The target is an acyl carrier protein from Streptomycetaceae.

Target sequence: MDTGTHASTGTDTGTRSAPRTSADPQSGTGPGEAGRAERRTRIRDVAAAVFSADPAAVEAATDFEHDLDADSLLAVEFVVELEKALGVPLEVEQIPRLMSGLDRAYDEIARTAGW

Starting nanobody, numbered sequentially along the chain: QVQLQESGGGSVQPGGSLTLSCAASGYTFSDYNMGWFRQAPGKENEGVAAIYARRGRTTYADSVKGRFTISRDNAKDTVYLRMNSLKPEDTAIYYCASGKPGQRLFSNPDYWGQGTQVTVSS

Structure prediction before any mutation:
């Protein structure tokens, strides 16, 4: 009878889980779902501030010029504020893609920055 | 603290030219985005032109593109608006404006000059 080998080895199954909470720290803006979501949210918040729009309206928009009443002055300001917020050099010829909704803006910035 | 003073306004006939100046003090001028707004009688303020500190990028309202040129002289802490081919609809009080250091200009201007009148009439 092997009492010294009593497997309260629920250890292998029951005691190994260090719980991970949904609040686990994220120490960066790396790639992956959390990093993408954080960067996308940052882009949305820049758009909301520049275009004076609710974040929900930014999320729903597929054309910032028409959906958020953005003109050419605000479009250039959006480029300037994105460069500042993300540290990514952007050019005014990218405006059509940057203004075509959050997912297309993310993709254009990611292509430029090599995310 | 930040002070913006416009000059160069006046009356001119249609097709004429004016150059506005805005002298800035109370901050490190080269760090600030600078712009011009205008307000015609009975109308809301509208943005006219901006020059951004980062990379010197400029932008213009569609109604003035090709006619107006914004520039800055960091040695004189001054921004300029050269206005050519003036039309009666350009008649307005023109304001120099700036954001706080590192802040947005057109979506949130924080500092304004006193304004200078431009009148375009026969």
């Amino acid at each position: 009878m092997d009492t010294g080998t009593h497997a309260s080895t629920g250890t292998d199954t029951g005691t190994r889980s260090a719980p991970r909470t949904s609040a686990d720290p994220q120490s960066g803006t790396g790639p992956g779902e959390a990093g993408r979501a954080e960067r996308r949210t940052r882009i949305r918040d820049v758009a909301a501030a520049v275009f004076s729009a609710d974040p929900a309206a930014v999320e729903a928009a597929t054309d910032f010029e028409h959906d958020l009443d953005a003109d050419s002055l605000l479009a250039v300001e959006f480029v300037v504020e994105l460069e500042k917020a993300l540290g990514v050099p952007l050019e005014v010829e990218q405006i059509p893609r940057l203004m075509s909704g959050l997912d297309r803006a993310y993709d254009e910035i990611a292509r430029t920055a090599g995310w | 603290q930040v002070q913006l003073q416009e000059s160069g306004g006046g009356s001119v006939q249609p097709g004429g030219s004016l150059t506005l100046s805005c002298a800035a003090s109370g901050y490190t001028f080269s760090d600030y985005n600078m712009g011009w707004f205008r307000q015609a009688p009975g109308k809301e303020n509208e943005g006219v032109a901006a020059i951004y500190a980062r990379r010197g990028r400029t932008t213009y309202a569609d109604s003035v593109k090709g006619r107006f040129t914004i520039s800055r002289d960091n040695a004189k802490d001054t921004v300029y608006l050269r206005m050519n081919s003036l039309k009666p609809e350009d008649t307005a009080i023109y304001y120099c404006a700036s954001g706080k250091p590192g802040q947005r200009l057109f979506s949130n201007p924080d500092y304004w000059g006193q304004g200078t009148q431009v009148t375009v009439s026969s």

All structures and effects described here come from a structural model, so they are plausible predictions that no measurement has confirmed.

Problem: The binder's G102, in CDR3, hydrogen-bonds through its backbone to target K84. What does G102D do?

Solution: Predicted affinity decreases sharply, and the model cannot place the variant reliably. Although aspartate might seem a natural partner for lysine, the loop may need glycine's flexibility, or the new charge may be repelled by target E81.

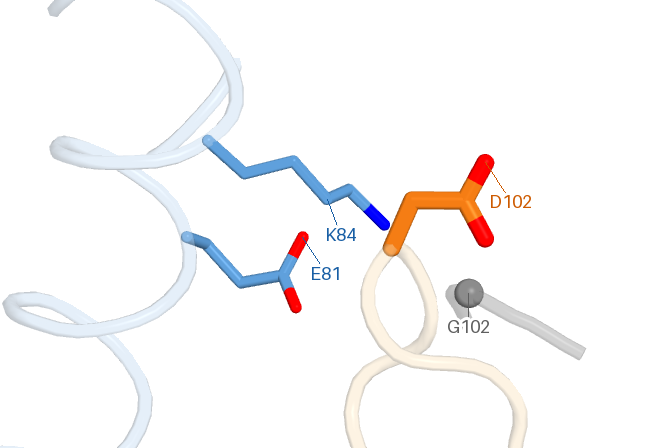
G102D overlaid on the baseline pose near target E81 and K84, with the old residue gray, the new side chain orange and target residues blue. Only one of the repeated predictions is pictured each time, with dashes for its possible hydrogen bonds; the text counts only contacts that most of the models share.

Problem: Next along CDR3, Q103 only grazes target K84. How does Q103G fare?

Solution: Predicted affinity increases, and this variant becomes the baseline. G103 lightly brushes target E81 and K84, while binder R104 stops packing against target E77. These contacts do not explain the gain, but glycine may let the loop bend more comfortably.

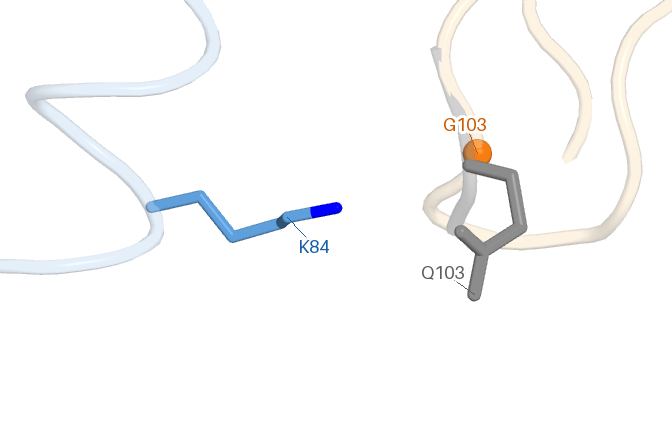
Q103G beside target K84.

Problem: The binder's S107, in CDR3, rests against target V50 and hydrogen-bonds to target E77 through both backbone and side chain. What follows from S107L?

Solution: The result is a large decrease in predicted affinity, with no dependable pose. Leucine has no hydroxyl to offer the glutamate, and that missing bond probably outweighs any extra hydrophobic contact with the valine.

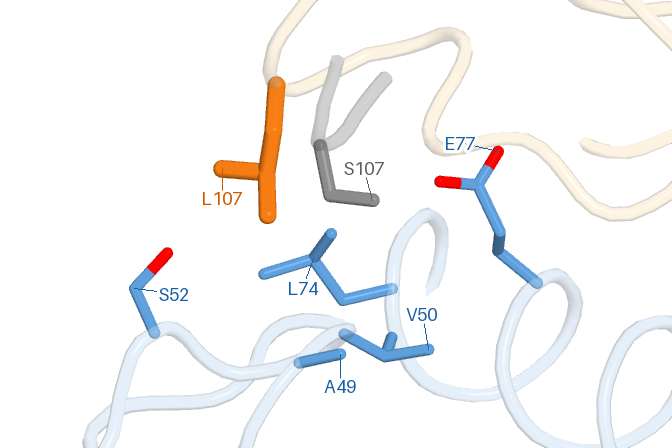
S107L overlaid on the baseline pose among target A49, V50, S52, L74 and E77.

Problem: In CDR2, Y52 hydrogen-bonds to target E77 and lies against both E77 and V80. What happens with Y52Q?

Solution: Predicted affinity decreases greatly, and the binder's placement becomes uncertain. Glutamine can still donate hydrogen bonds, so the likelier loss is the broad aromatic face that covers this part of the target helix.

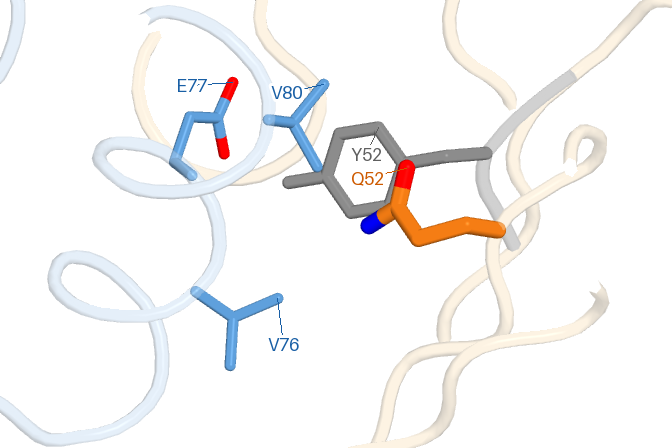
Y52Q with target V76, E77 and V80.

Problem: The binder's L105, in CDR3, bonds to target E77 through its backbone. What is the effect of L105G?

Solution: The model finds no convincing pose, and predicted affinity decreases steeply. Glycine keeps the backbone atoms needed for the bond, so the leucine side chain may serve to hold the loop in shape.

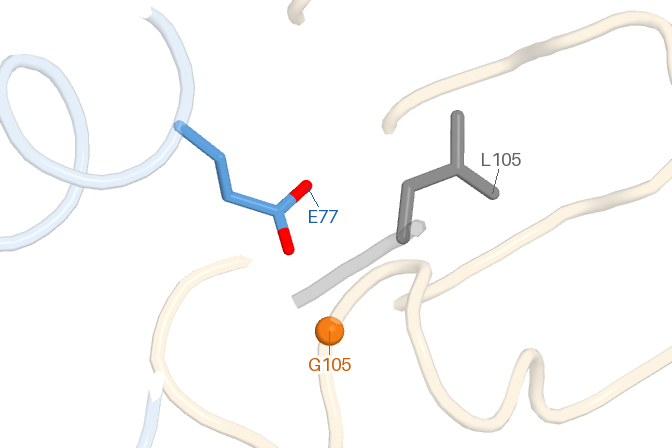
L105G overlaid on the baseline pose beside target E77.

Problem: With the same backbone bond from L105 to target E77 in the baseline, how does L105K do?

Solution: Predicted affinity decreases by a wide margin, again without a reliable pose. A positive charge near an acidic target is evidently not enough. Together with the glycine result, this suggests that the loop depends on hydrophobic bulk here.

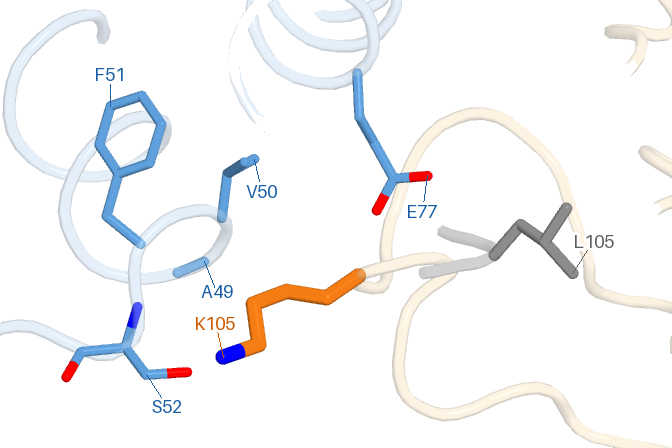
L105K overlaid on the baseline pose near target A49, V50, F51, S52 and E77.

Problem: The binder's G103 makes only glancing contact with target E81 and K84. What comes of G103N?

Solution: Predicted affinity decreases. Asparagine brushes the same residues and adds no bond. Since glycine outperforms both glutamine and asparagine, this position probably benefits more from backbone freedom than from a polar side chain.

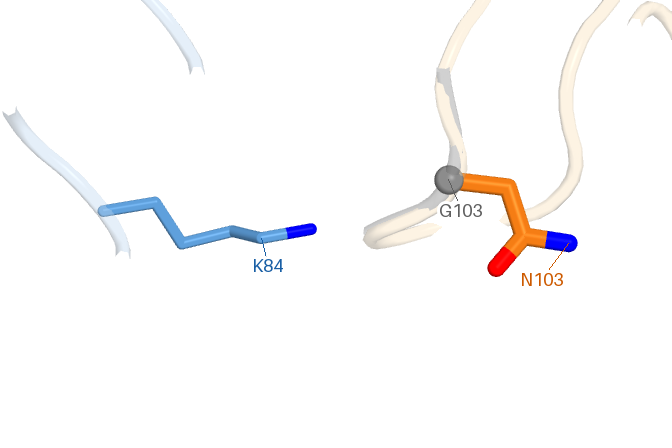
G103N beside target K84.

Problem: R55, in CDR2, forms salt bridges with target E83 and E91 and a hydrogen bond to the backbone of target L90. How does R55Y compare?

Solution: There is a large decrease in predicted affinity. Tyrosine merely leans on E83, and the salt bridges and backbone bond disappear. This acidic patch, where a target helix gives way to a loop, seems to need arginine's charge and hydrogen-bond donors.

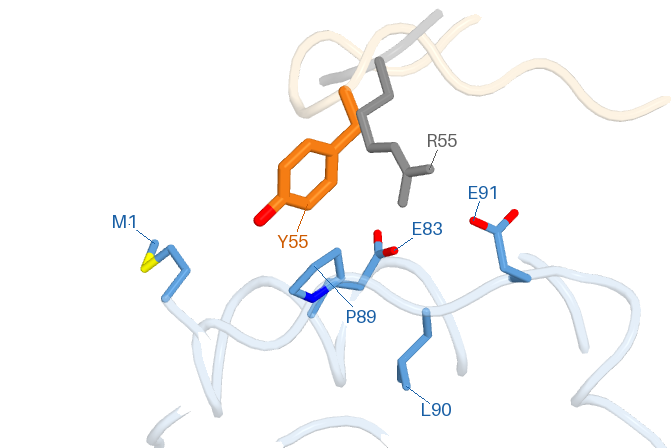
R55Y with target E83, P89, L90 and E91.

Problem: Nearby in CDR2, R57 packs against target V76 and V92, pairs with the charge of E83 and bonds to the L90 backbone. What does R57Y bring?

Solution: Predicted affinity decreases. Tyrosine keeps the L90 bond and the V92 contact and adds a hydrogen bond to target E91. However, the salt bridge and V76 contact go, and binder R55 loses its own bond to L90. In this baseline, the new bond apparently falls short of repaying those losses.

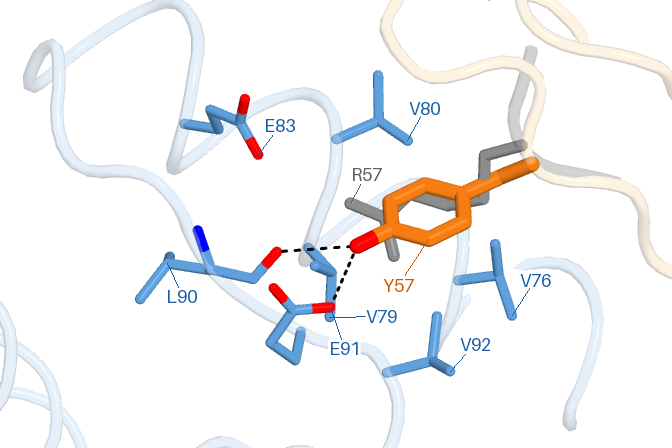
R57Y among target V76, V80, E83, L90, E91 and V92.

Problem: The binder's T59, in CDR2, sits against target L73 and V76. Where does T59N lead?

Solution: It leads to a decrease in predicted affinity, even though asparagine keeps that packing and gains a hydrogen bond to the L73 backbone. The contacts alone do not account for this. Threonine's compact, partly nonpolar shape may suit the hydrophobic patch better than an amide does.

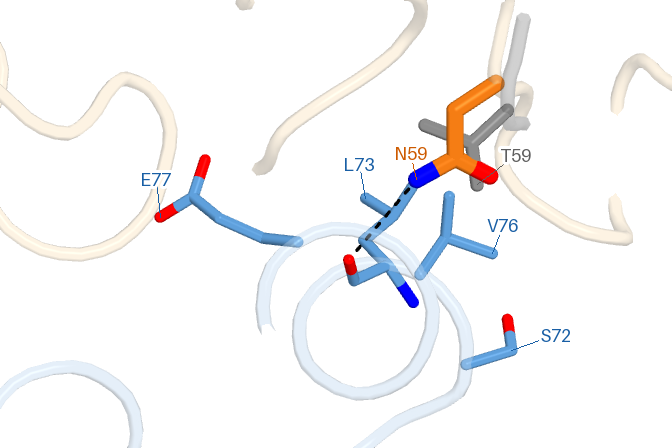
T59N with target S72, L73, V76 and E77.

Problem: F106, in CDR3, packs against target L73 while its backbone bonds to target E77. What is the result of F106Y?

Solution: Predicted affinity decreases. Tyrosine retains those contacts and reaches target L74, binder Y52 now touches target V76, and the backbone of binder Y60 bonds to target S72. The added contacts leave the decrease unexplained, though placing a hydroxyl beside leucines may be costly.

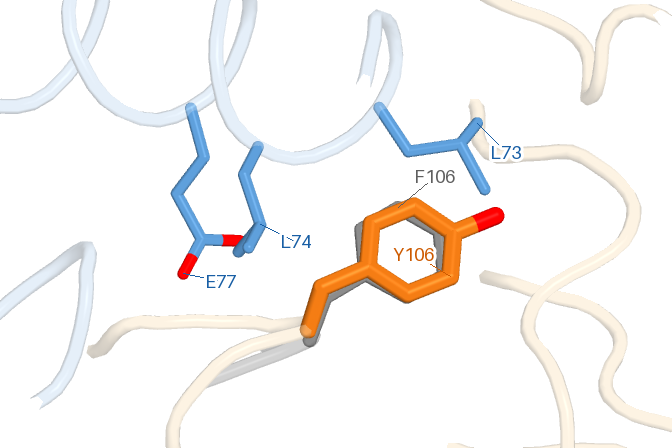
F106Y with target L73, L74 and E77.

Problem: Starting again from F106, with its packing on target L73 and backbone bond to E77, how does F106I fare?

Solution: Predicted affinity increases, and the change joins Q103G in the baseline. Isoleucine keeps the backbone bond and nestles against target L73, L74 and E77, while binder G103 gains a backbone hydrogen bond to target K84. A smaller, branched hydrophobic side chain probably fits this helix surface better than a ring and lets CDR3 settle.

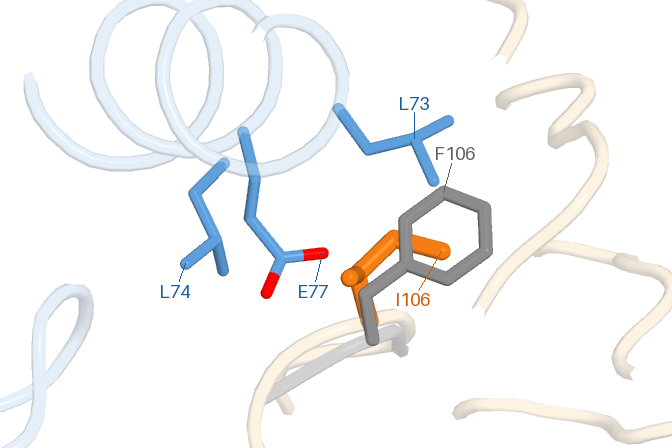
F106I with target L73, L74 and E77.

Problem: The binder's S107 still touches target V50 and bonds to E77 through backbone and hydroxyl. What does S107N do?

Solution: Predicted affinity decreases markedly. Asparagine hydrogen-bonds to target S52 instead, giving up the V50 contact and the bonds to E77. Polarity alone seems insufficient, as serine's short reach is probably what lines it up with the glutamate.

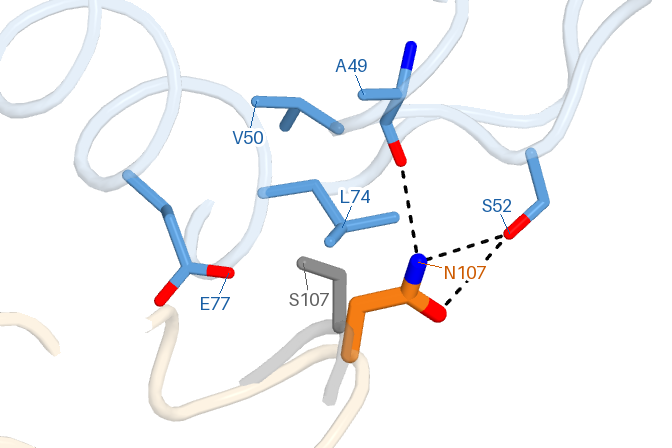
S107N among target A49, V50, S52, L74 and E77.

Problem: P101, in CDR3, makes only faint contact with target K84. What happens with P101V?

Solution: A large decrease in predicted affinity follows, although the valine backbone hydrogen-bonds to K84. The contacts offer no explanation. Proline's ring restricts the backbone, so it may be setting the shape of CDR3 for the residues that follow.

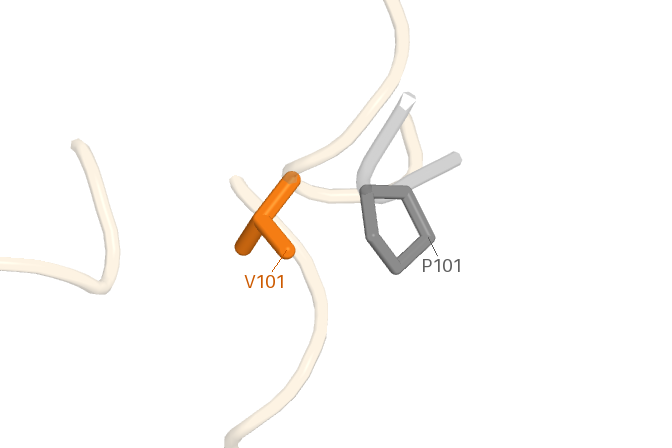
P101V, with no target residue near enough to be drawn.

Problem: The binder's T59 lies against target L73 and V76. How does T59L compare?

Solution: Predicted affinity decreases substantially. Leucine touches the same residues, but binder Y52 no longer packs against target E77. The larger side chain may nudge CDR2 out of position. With asparagine also disfavored, the site appears to prefer threonine's small, branched shape.

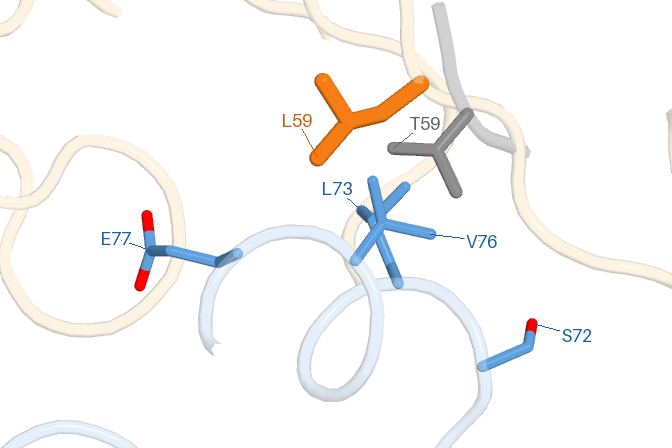
T59L with target S72, L73, V76 and E77.

Problem: In the baseline that carries F106I, binder R57 has a salt bridge to target E83 and a bond to the L90 backbone. What does R57Y do in this setting?

Solution: Predicted affinity is essentially unchanged, and the baseline keeps arginine. Tyrosine bonds to target E91 and the L90 backbone and covers V76, V80 and V92. Binder Y52 gains contact with V76 and binder T59 bonds to the target S72 backbone, but the salt bridge and R55's bond to L90 are lost. Arginine is not packing against the valines in this baseline, so the ring's coverage may now be enough to balance the losses.

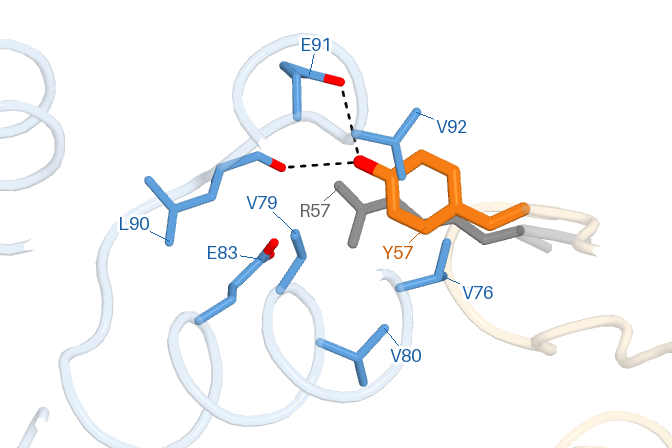
R57Y among target V76, V79, V80, E83, L90, E91 and V92.

Problem: The binder's Y52 packs against target E77 and V80 and hydrogen-bonds to E77. What comes of Y52W?

Solution: Predicted affinity increases, and this change enters the baseline. Tryptophan gives up the hydrogen bond but spreads across target V76, E77 and V80. Set beside the glutamine result, this suggests that aromatic coverage of the helix matters more here than a polar bond.

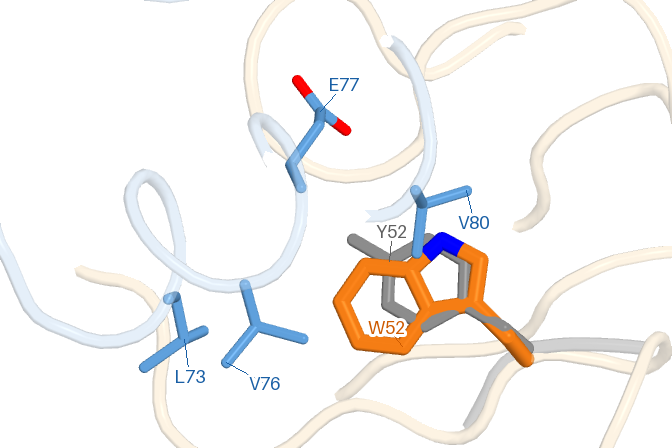
Y52W with target L73, V76, E77 and V80.

Problem: S107 continues to link the binder to target V50 and E77. What is the effect of S107R?

Solution: Predicted affinity decreases. Rather than pairing with E77, arginine bonds to the backbones of target F51 and D69 and packs against L74. Binder G103 loses its bond to target K84, and binder R104 its packing on target A49. The new contacts may soften the loss compared with leucine or asparagine, but none of these replacements appears to reproduce serine's hold on E77.

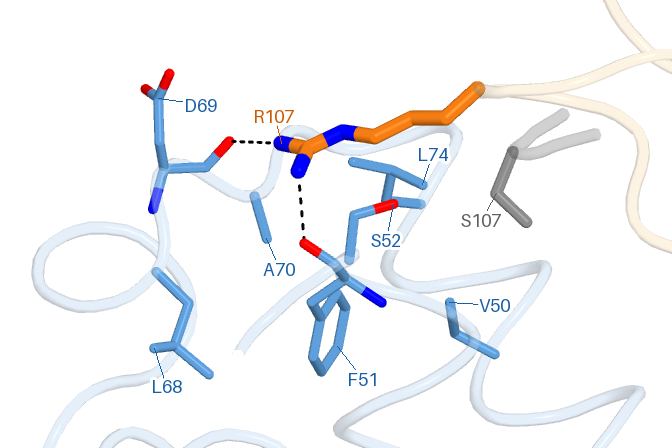
S107R among target V50, F51, S52, D69 and L74.

Problem: In the current baseline, the backbone of binder P101 hydrogen-bonds to target K84. How does P101W fare?

Solution: Predicted affinity decreases heavily, and no trustworthy pose emerges. As with valine, the likely cost is the loss of proline's constraint on the loop, and tryptophan's bulk may add crowding.

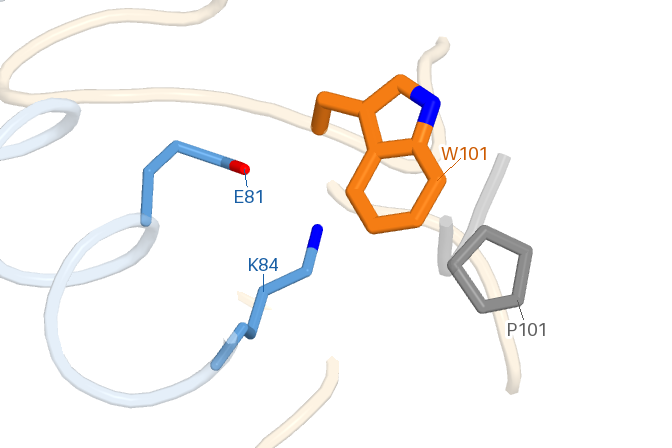
P101W overlaid on the baseline pose near target E81 and K84.

The best design overall carries Y52W, Q103G and F106I. Its predicted affinity is far higher than that of the starting nanobody, and its interface is modelled with confidence.

Final sequence: QVQLQESGGGSVQPGGSLTLSCAASGYTFSDYNMGWFRQAPGKENEGVAAIWARRGRTTYADSVKGRFTISRDNAKDTVYLRMNSLKPEDTAIYYCASGKPGGRLISNPDYWGQGTQVTVSS

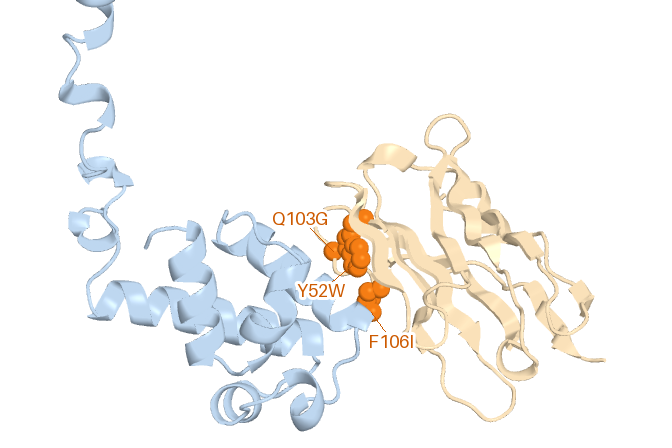
The final complex, with the target pale blue, the binder pale orange and the side chains that differ from the start as orange spheres.

The predictions favor a binder organized around target E77. The backbone of binder residues 105 to 107 bonds to this glutamate, joined by the hydroxyl of S107, which also rests against target V50. Beside them, binder R104 contacts target A49, E77 and E81, though its role is untested by any change.

The hydrophobic helix face around E77 favors closely matched shapes: a broad tryptophan at binder position 52 over target V76 and V80, isoleucine at 106 against target L73 and L74, and a compact threonine at 59 against L73 and V76. The acidic patch at target E83 and E91 favors arginine at binder position 55. Arginine also suits position 57, where tyrosine at best matches it.

The predictions also favor residues that probably shape CDR3: proline at 101, glycine at 102 and 103, and leucine at 105. They weigh against replacing these, enlarging S107 or T59, removing the charge at 55, or giving up the aromatic ring at 52. An extra hydrogen bond or contact is a poor guide by itself, since several variants gain one while predicted affinity decreases.